# Walking a minibinder across a heptose phosphatase surface

## The starting interface

The target was D,D-heptose 1,7-bisphosphate phosphatase from Bacteroidota, possibly only one domain of it. The binder was a minibinder of 84 residues.

Target sequence: MTKHKAVFLDRDGVLNVERGDYTYLPEDFVLEYKVPEAVALLKQNNFLLIVVTNQGGLAKKLFTRAQMLACHSKLQQNCNNLIDAIYYAPAHPSVSASLARKPDSLMLEKALAKFNINPEASWLVGDQLRDMHAAEKVQVKGILVGPHPPGTYIMQVTNLWEATQIILNQA

Starting design: MKVNIFLVDDDDDVEVVRFVTEVEVSSIEELIEAVNKVAIEKGLPPDAKIVGVDVDLDKKLRIASVTYKDKNGKIYEAYAHVFD

In silico complex, binder last:
């Protein structure tokens, strides 16, 4: 059975603009630079696209599942419905512990198994070091994006569009 | 109305939403029919019955959901978001 390759994508700060607060209203959910183009190009190159996002605001009751789903519908609409799955961890450490919450790797482990993904052919793009740590636990290559000082992580670029170029040049 | 249809898989501490299709429908009845068709096509057991419908098109979010239960008590959910 042929294994697939994937790009795992954080949501906030990678797909949508980071606001420094929970994003749960569709009007606040604004896509990052060239996200639709990056998504399309990655799909054209036979990557599964799997979002993995911490959504601890659900456990803290700061927003509803319906609000989150409306944001995810907006994301898909803007990306021509090319995202294959959106995994979310509803737990927050102030309420309960969960292995689903990054830097733990449960969401990645579940996706790798469910979609029969080869981790060594796969990448994760995230805007926090916890995303890199989650990827490392399952041997998926990490790319850090966002306004970090140079040298924060070994593979580091500004945004998903640039990360996509790296991925496709090494694929 | 243009509608995105999603399936939700519940897996303990993790939920996963999969986009399935975009459709155009003219009524709430057609919306529910489209959701049911997608659920069946994606493996809803033939013995599953609708146990809940929540159509919230007048609220800001414009989300509708259909909940199903099979003979073993397993719950299945499908969602629709109206975005025009």
């Amino acid at each position: 059975m042929t294994k697939h390759k994937a790009v795992f994508l954080d949501r906030d700060g990678v797909l949508n603009v980071e606001r420094g607060d929970y994003t749960y209203l569709p009007e606040d959910f604004v896509l990052e630079y060239k996200v639709p183009e990056a998504v399309a190009l990655l799909k054209q190159n036979n990557f599964l696209l799997i979002v993995v996002t911490n959504q601890g605001g659900l456990a803290k009751k700061l927003f509803t599942r319906a609000q989150m789903l409306a944001c995810h519908s907006k994301l898909q609409q803007n990306c021509n419905n090319l995202i294959d799955a959106i995994y979310y961890a509803p737990a927050h450490p102030s309420v309960s512990a969960s292995l689903a919450r990054k830097p733990d790797s449960l969401m990645l482990e579940k996706a790798l198994a469910k979609f029969n993904i080869n981790p060594e052919a796969s990448w994760l793009v995230g805007d926090q070091l916890r995303d890199m740590h989650a990827a490392e636990k399952v041997q998926v290559k990490g790319i850090l994006v966002g306004p970090h000082p140079p040298g924060t992580y070994i593979m580091q670029v500004t945004n998903l569009w640039e990360a996509t170029q790296i991925i496709l040049n090494q694929a | 109305m243009k509608v995105n249809i999603f399936l939700v898989d519940d897996d303990d501490d993790v939920e996963v939403v999969r986009f399935v299709t975009e459709v155009e429908v003219s009524s709430i009845e057609e919306l529910i029919e489209a959701v049911n068709k997608v659920a069946i096509e994606k493996g809803l057991p033939p013995d599953a019955k609708i146990v809940g419908v929540d159509v919230d098109l007048d609220k800001k979010l414009r989300i509708a959901s259909v909940t199903y239960k099979d003979k073993n008590g397993k719950i299945y959910e499908a969602y629709a978001h109206v975005f025009d």

The binder laid its strands across a patch of target helices, strands and loops. Along strand 2, Val14, Val16 and Val17 packed against target Tyr87 and its neighbors, while Glu15 formed a salt bridge with target Arg65 and hydrogen bonds with target Tyr88. Acidic residues on strand 1 faced target Lys110 and Lys114. Elsewhere, binder Leu61 covered target Pro26, Ala66 and Gln67, and Phe83 lay against target Gln77.

Every structure here, and every verdict on binding, came from a computer model; nothing was measured at the bench.

## Loop residue 13 and the strand 4 face

The first mutant carried D13E, L61M and Y79F. Asp13 only grazed the target, near Pro90 and Ala100. Leu61 covered Pro26, Ala66 and Gln67, and Tyr79 hydrogen-bonded to target Arg65 while packing against it and Leu69. It was through these three substitutions that the binder was modified, and its predicted affinity for the target held roughly steady, so the starting design remained the incumbent. Glu13 now reached target Leu106, Met61 let go of Pro26, and Phe79 kept its packing but lost the hydrogen bond. The swaps were conservative in size and character, which may be why little changed.

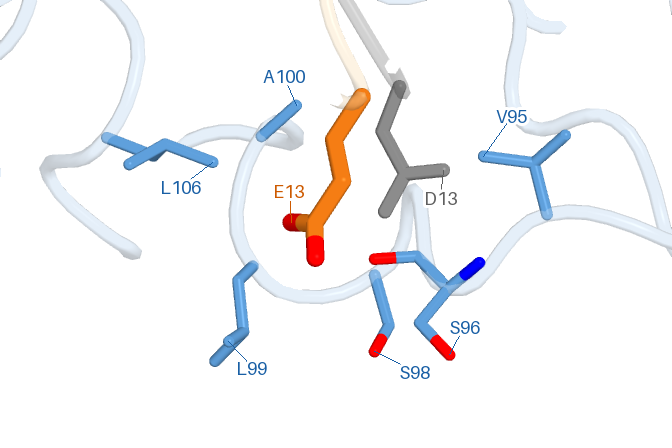
D13E beside target Leu99, Ala100 and Leu106, with the old side chain in gray, the new one in orange and the target in blue. The close-ups each come from a single predicted structure, whose polar contacts are dashed; the description keeps to bonds found in a majority of the models.

The next mutant had one substitution, I63M, on strand 4, where Ile63 packed against target Ala70. I63M on the target: probable improvement, by the model's estimate, and it became the new incumbent. Met63 itself made only light contact with target Leu69, but binder Phe6 and Val8 now packed against Leu69, and His81 against Ala70. The longer, flexible side chain probably helped through these neighbors more than through its own contact.

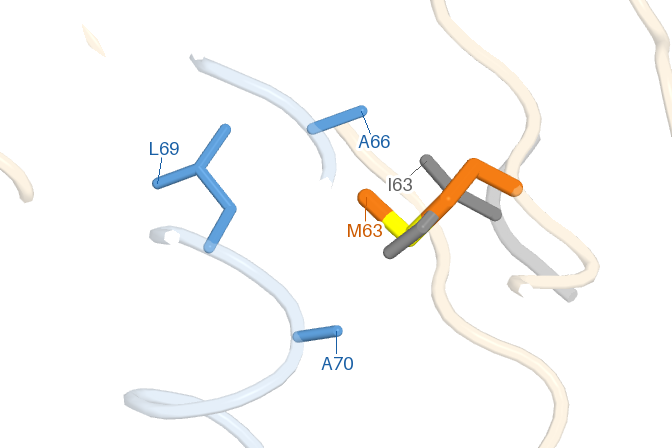
I63M near target Ala66, Leu69 and Ala70.

Then came F6E, D10N and D13I together. In the incumbent, Phe6 packed against target Leu69, Asp10 lightly touched Arg65, and Asp13 skimmed Pro90, Ser98 and Ala100. This variant was scored against the incumbent, and its predicted binding was judged far worse; the incumbent stood. The model could not place the binder reliably, so there were no new contacts to read. A charged Glu6 facing greasy Leu69 is a plausible culprit, but the three changes cannot be separated.

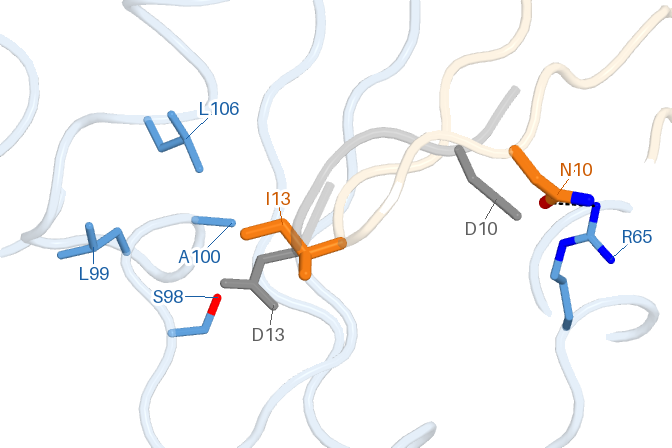
D13I and D10N, drawn with target Arg65, Leu99, Ala100 and Leu106.

## Strand 2 and the residue 61 loop

V17G and E77Q were tried next. Val17 packed against target Leu69 and Tyr88 and shared backbone hydrogen bonds with Ile86; Glu77, on strand 5, held a salt bridge with Arg65. Following these substitutions, the modelled complex showed impaired binding, and the incumbent was kept. Gly17 retained the backbone hydrogen bonds but had no side chain to pack, and Gln77 only brushed Arg65. Nearby, Asn4 lost its hydrogen bond to target Ser73, and Phe6 and Val8 came away from Leu69. Lost bulk at position 17 probably contributed, though the pair was not tested apart.

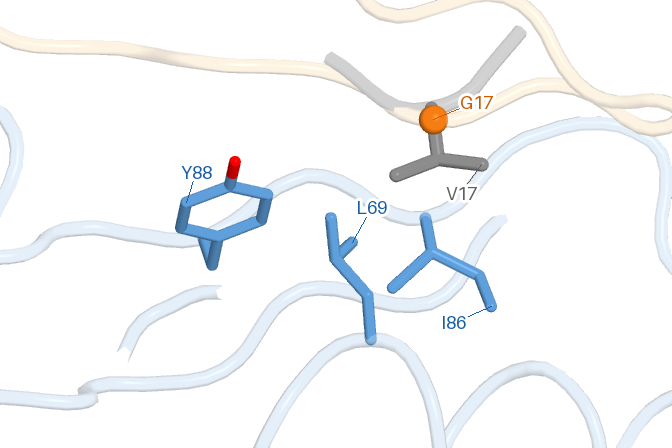
V17G against target Leu69, Ile86 and Tyr88.

L61V was made alone. Leu61 covered target Pro26, Ala66 and Gln67. It was through L61V that the binder was modified, and its predicted affinity for the target fell, leaving the incumbent in place. Val61 still met Pro26 and Gln67 but no longer packed against Ala66, and a new hydrogen bond from Tyr79 to Arg65 did not make up for it. The shorter side chain presumably filled this greasy spot less well.

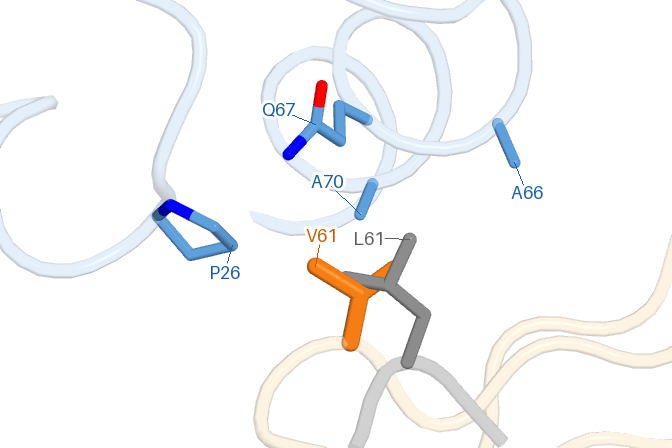
L61V over target Pro26, Ala66, Gln67 and Ala70.

D10Q, E15W and Y79E followed. Asp10 lightly touched target Arg65. Glu15 paired with Arg65 and both hydrogen-bonded to and packed against Tyr88, while Tyr79 packed against Leu69. D10Q, E15W and Y79E on the target: probable impairment, and a large one in the model's view, so the incumbent stayed. No dependable placement came out of the prediction. E15W removed a negative charge opposite Arg65, and Y79E put one beside Leu69; either could have hurt.

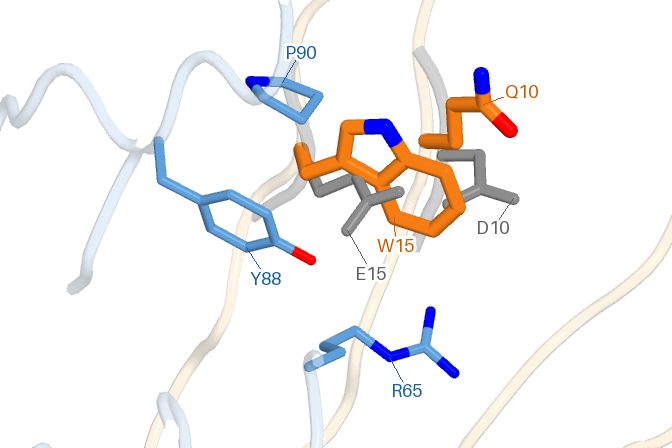
E15W and D10Q around target Arg65, Tyr88 and Pro90.

## Strand 1 and its partners

The next mutant combined F6V, D11Y and E22Q. Phe6 packed against target Leu69, Asp11 was loosely near Lys110, and Glu22 just reached Asn81. The variant was scored against the incumbent, and its predicted binding was judged far worse; nothing was carried forward. The binder again had no trustworthy position. Val6 offers less surface than Phe6, and Tyr11 lacks the negative charge that suits Lys110, but the blame cannot be divided.

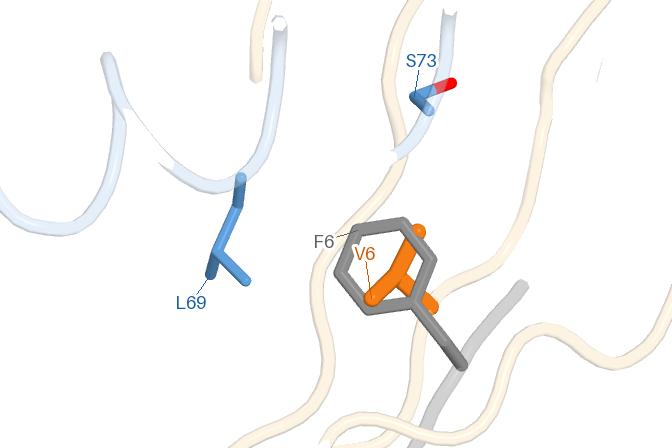
F6V beside target Leu69 and Ser73.

N4F, D13M and R18N came next. Asn4 hydrogen-bonded to both the side chain and the backbone of target Ser73, Asp13 made glancing contacts, and Arg18 sat near Lys114, which has the same charge. Following these substitutions, the complex showed impaired predicted binding, and the incumbent remained. Phe4 packed against Gln76, Gln77 and Asn81, Met13 still only skimmed the surface, and Asn18 lightly met Lys114. Val14 lost its packing on Ala100 and Met107, and Glu15 its backbone hydrogen bond with Tyr88. A greasy ring among polar target residues was probably a poor trade for Asn4's hydrogen bonds.

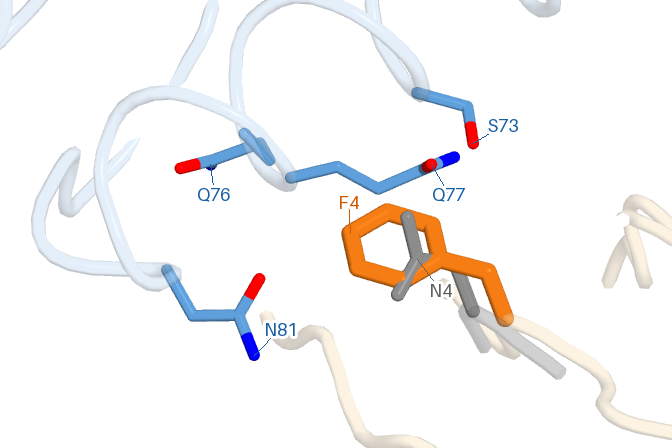
N4F among target Ser73, Gln76, Gln77 and Asn81.

F6D, D13N and L61A were then made together. Phe6 packed against target Leu69, Asp13 brushed Pro90, Ser98 and Ala100, and Leu61 covered Pro26, Ala66 and Gln67. It was through these three substitutions that the binder was modified, and its predicted affinity for the target fell steeply; the incumbent held. No reliable arrangement was predicted. Two greasy contacts were cut back at once, one of them replaced by a charge, which fits the loss without proving its source.

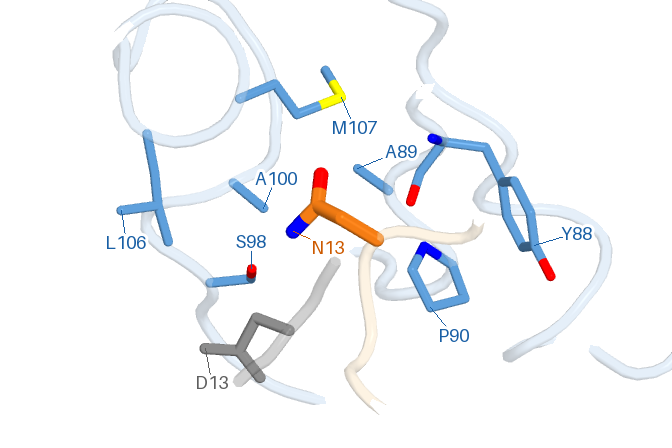
D13N, laid onto the earlier design's pose, near target Pro90, Ala100, Leu106 and Met107.

## Position 14 and its neighbors

V14I, K60L and E77R changed three separate places. Val14 packed against target Tyr87, Ala100, Leu106, Met107 and Lys110, Lys60 formed a salt bridge with Glu27, and Glu77 formed one with Arg65. V14I, K60L and E77R on the target: probable impairment, according to the prediction, and the incumbent stayed. Ile14 kept all of Val14's contacts. Leu60 made only faint contact with Leu25 and Glu27, and Arg77 had no lasting partner. The two lost charge pairs are the likelier cause, Arg77 now having the same charge as Arg65.

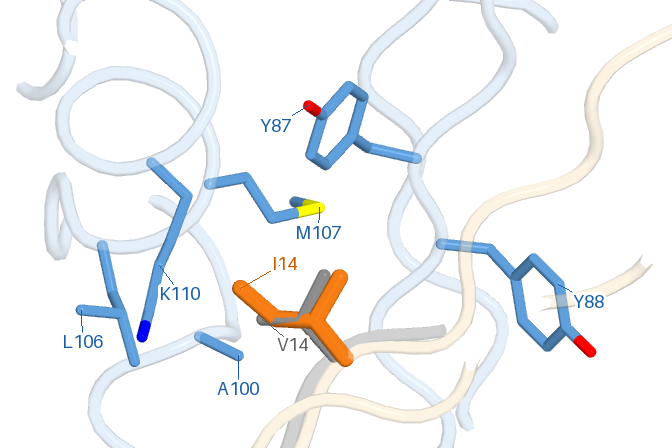
V14I with target Tyr87, Leu106, Met107 and Lys110.

D13G and V14Y formed the next pair. Asp13 merely skimmed the target, whereas Val14 sat against Tyr87, Ala100, Leu106, Met107 and Lys110. The variant was scored against the incumbent, and its predicted binding was judged better, so both substitutions were carried forward. Tyr14 packed against Tyr87, Ala89, Leu99, Met107 and Lys110, and its side chain hydrogen-bonded to the backbone of Leu99. Asp11 gained a hydrogen bond and packing with Tyr87, although Asn4 lost its bond to Ser73, and Phe6 and Val8 left Leu69. The larger aromatic side chain, which can also hydrogen-bond, probably suited this mixed pocket; Gly13's share is unknown.

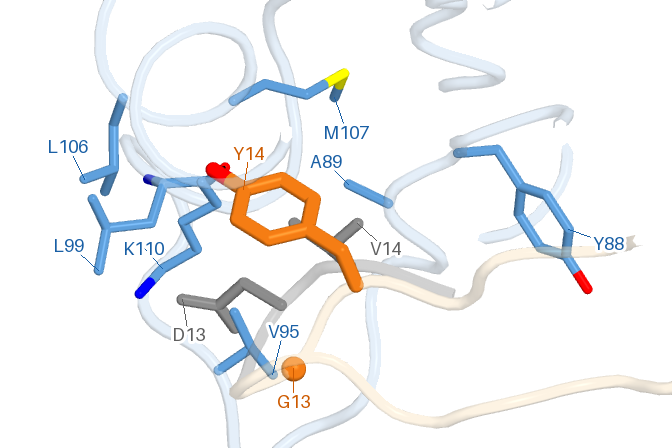
V14Y and D13G near target Ala89, Leu99, Met107 and Lys110.

G13K and Y14V altered the same two positions. Gly13 had slight contact with target Pro90 and Val95, while Tyr14 made the packing and hydrogen bond just described. Following G13K and Y14V, the modelled complex showed badly impaired binding, and the incumbent was retained. Val14 returned to its former neighbors, and Lys13 brushed Pro90 and Ala100. Asp9 and Asp11 gained salt bridges with Lys114 and Lys110, but Asp11 lost Tyr87. Losing the Tyr14 ring probably mattered, and the new salt bridges did not rescue the prediction.

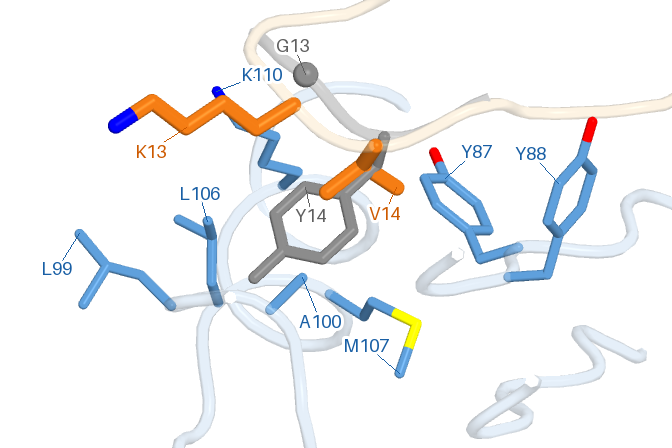
Y14V and G13K around target Tyr87, Leu99, Met107 and Lys110.

Y14V returned, this time with L61V. Tyr14 had the same role as before, and Leu61 packed against target Ala66, Gln67 and Ala70. It was through Y14V and L61V that the binder was modified, and its predicted affinity for the target fell; the incumbent stood. Val14 kept only Tyr87, Leu106 and Lys110, and Val61 made just light contacts. Asn4 regained its hydrogen bonds to Ser73, and Phe6 shifted from Ser73 and Gln76 to Leu69. Two smaller side chains probably left less buried surface.

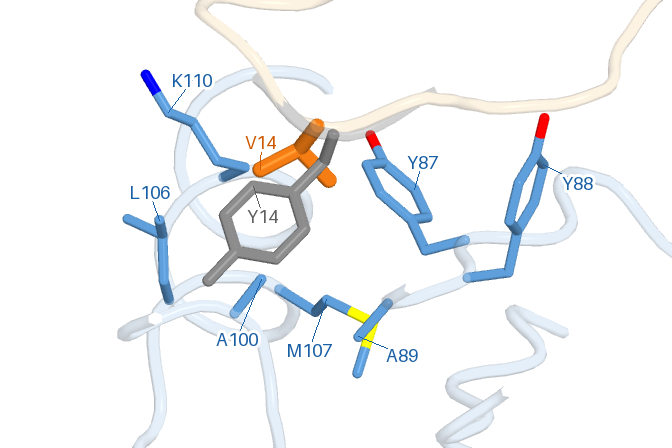
Y14V facing target Tyr87, Leu106, Met107 and Lys110.

## The far end of strand 2 and position 4

V16L and F19Y were next. Val16 packed against target Tyr87 and Lys114, and Phe19 against Asn81. V16L and F19Y on the target: probable impairment, in the model's judgment, so neither was kept. Leu16 added contacts with Ala85 and Phe115, and Tyr19 still packed against Asn81. The contacts do not explain the drop.

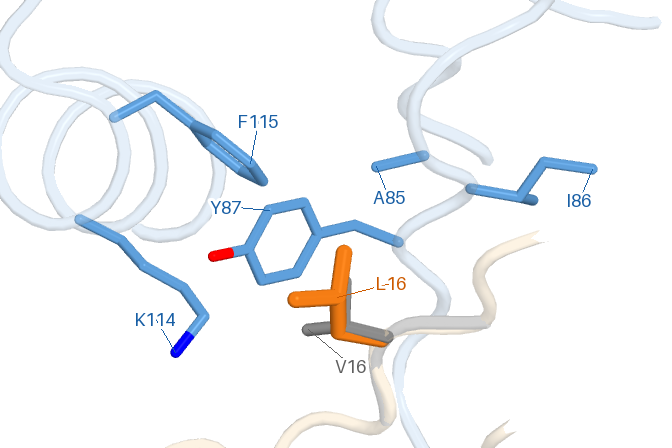
V16L among target Ala85, Tyr87, Lys114 and Phe115.

N4R was tested alone. In the incumbent, Asn4 had only slight contact with target Gln77 and Asn81. The variant was scored against the incumbent, and its predicted binding was judged about equivalent; the incumbent was unchanged. Arg4 packed against Gln77 and hydrogen-bonded to Asn81. Asp9 gained a salt bridge with Lys114, Glu22 a hydrogen bond to Asn81, and Met63 packing on Ala66, while Phe6 lost Gln76. Why these additions brought no net gain is not clear from the contacts.

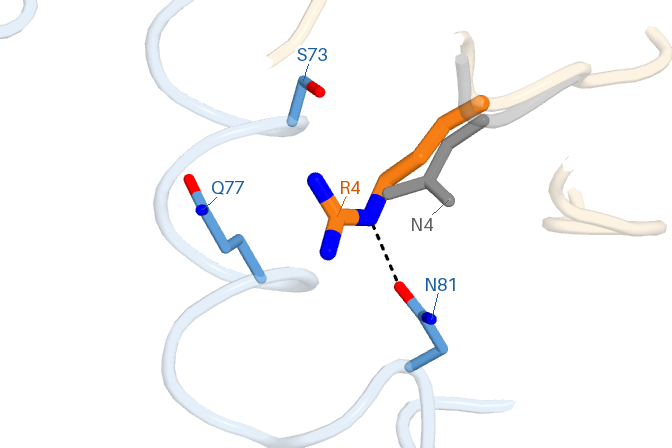
N4R with target Ser73, Gln77 and Asn81.

## Charged and polar positions at 12, 18, 77 and 83

D12W, R18L and E77S were combined. Asp12 packed against and formed a salt bridge with target Lys110, Arg18 packed against Ala85, and Glu77 paired with Arg65. Following these substitutions, the complex showed severely impaired predicted binding, and the incumbent remained. Trp12 and Leu18 made only faint contacts, with Lys110 and Asp84 respectively, and Ser77 had no steady partner. Asp11 also lost Tyr87, although Asn4 and His81 gained hydrogen bonds to Ser73. The loss of two salt bridges is a reasonable explanation, but not an isolated one.

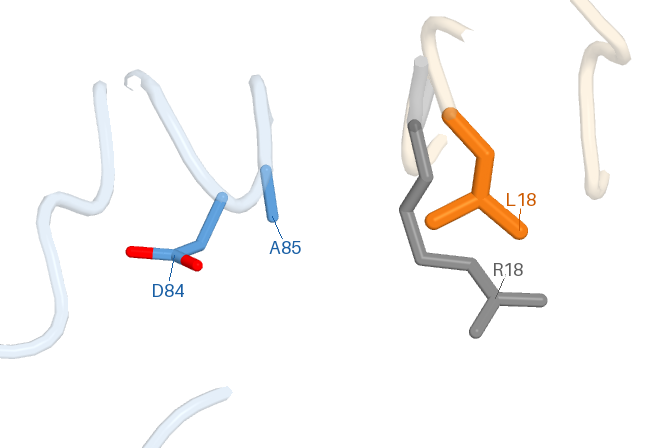
R18L near target Asp84 and Ala85.

N4A, E77Q and F83R were made together. Asn4 had slight contact with target Gln77 and Asn81, Glu77 held its salt bridge with Arg65, and Phe83 packed against Gln77. It was through N4A, E77Q and F83R that the binder was modified, and its predicted affinity for the target rose; all three were carried forward. Ala4 had no steady contact, but Gln77 hydrogen-bonded to Arg65. Arg83 hydrogen-bonded to Asn81 and to both the side chain and the backbone of Ser73, and still packed against Gln77. His81 also gained a hydrogen bond to Ser73. A long polar side chain at position 83 probably suited these polar neighbors better than a greasy ring did.

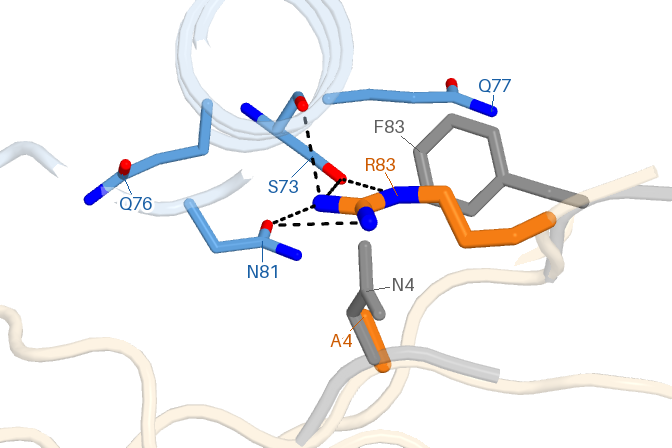
F83R and N4A beside target Ser73, Gln76, Gln77 and Asn81.

That mutant was the overall best, and it was predicted to bind far better than the starting design. It carried N4A, D13G, V14Y, I63M, E77Q and F83R.

Final design: MKVAIFLVDDDDGYEVVRFVTEVEVSSIEELIEAVNKVAIEKGLPPDAKIVGVDVDLDKKLRMASVTYKDKNGKIYQAYAHVRD

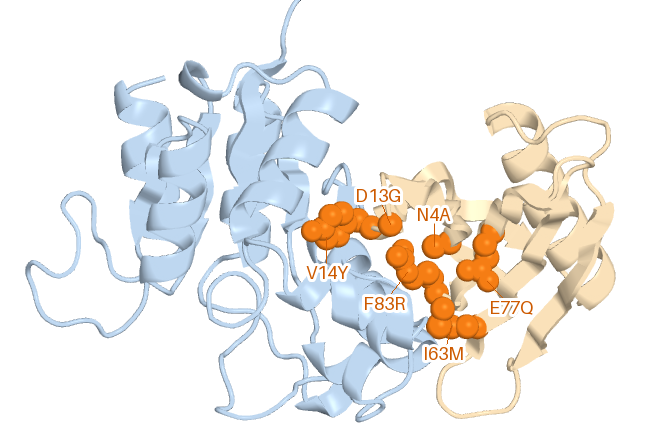
The complete final complex, with the target in pale blue, the binder in pale orange and the side chains that differ from the start as orange spheres.

## What this target wants from a binder

The predictions favored a large aromatic side chain at position 14, against target Tyr87, Leu99, Leu106, Met107 and Lys110. Tyr14 arrived with Gly13, and both returns to valine came with other changes, so the lesson is strong but not isolated. In the greasy areas, I63M and L61V were tested alone: methionine was favored at 63, and leucine over valine at 61. Phe6 is best kept, since glutamate, valine and aspartate there all appeared in failed combinations. Val17 also looked worth keeping for its bulk.

Charge should be matched to the surface. The predictions favored acidic residues on strand 1 and the following loop, facing target Lys110 and Lys114, with Glu15 opposite Arg65 and Lys60 opposite Glu27. Position 77 needed a partner for Arg65: glutamate and glutamine could both serve, though glutamine appeared in one weaker and one stronger combination, while arginine and serine lost contact.

Around target Ser73, Gln77 and Asn81, polar reach at position 83 looked useful, and Arg83 supplied it in the best design. Position 4 was more forgiving: arginine alone changed little, and alanine was accepted within a better combination. What to avoid, on this evidence, is charge placed against Leu69, shortened side chains in the greasy contacts, and the loss of salt bridges without a replacement.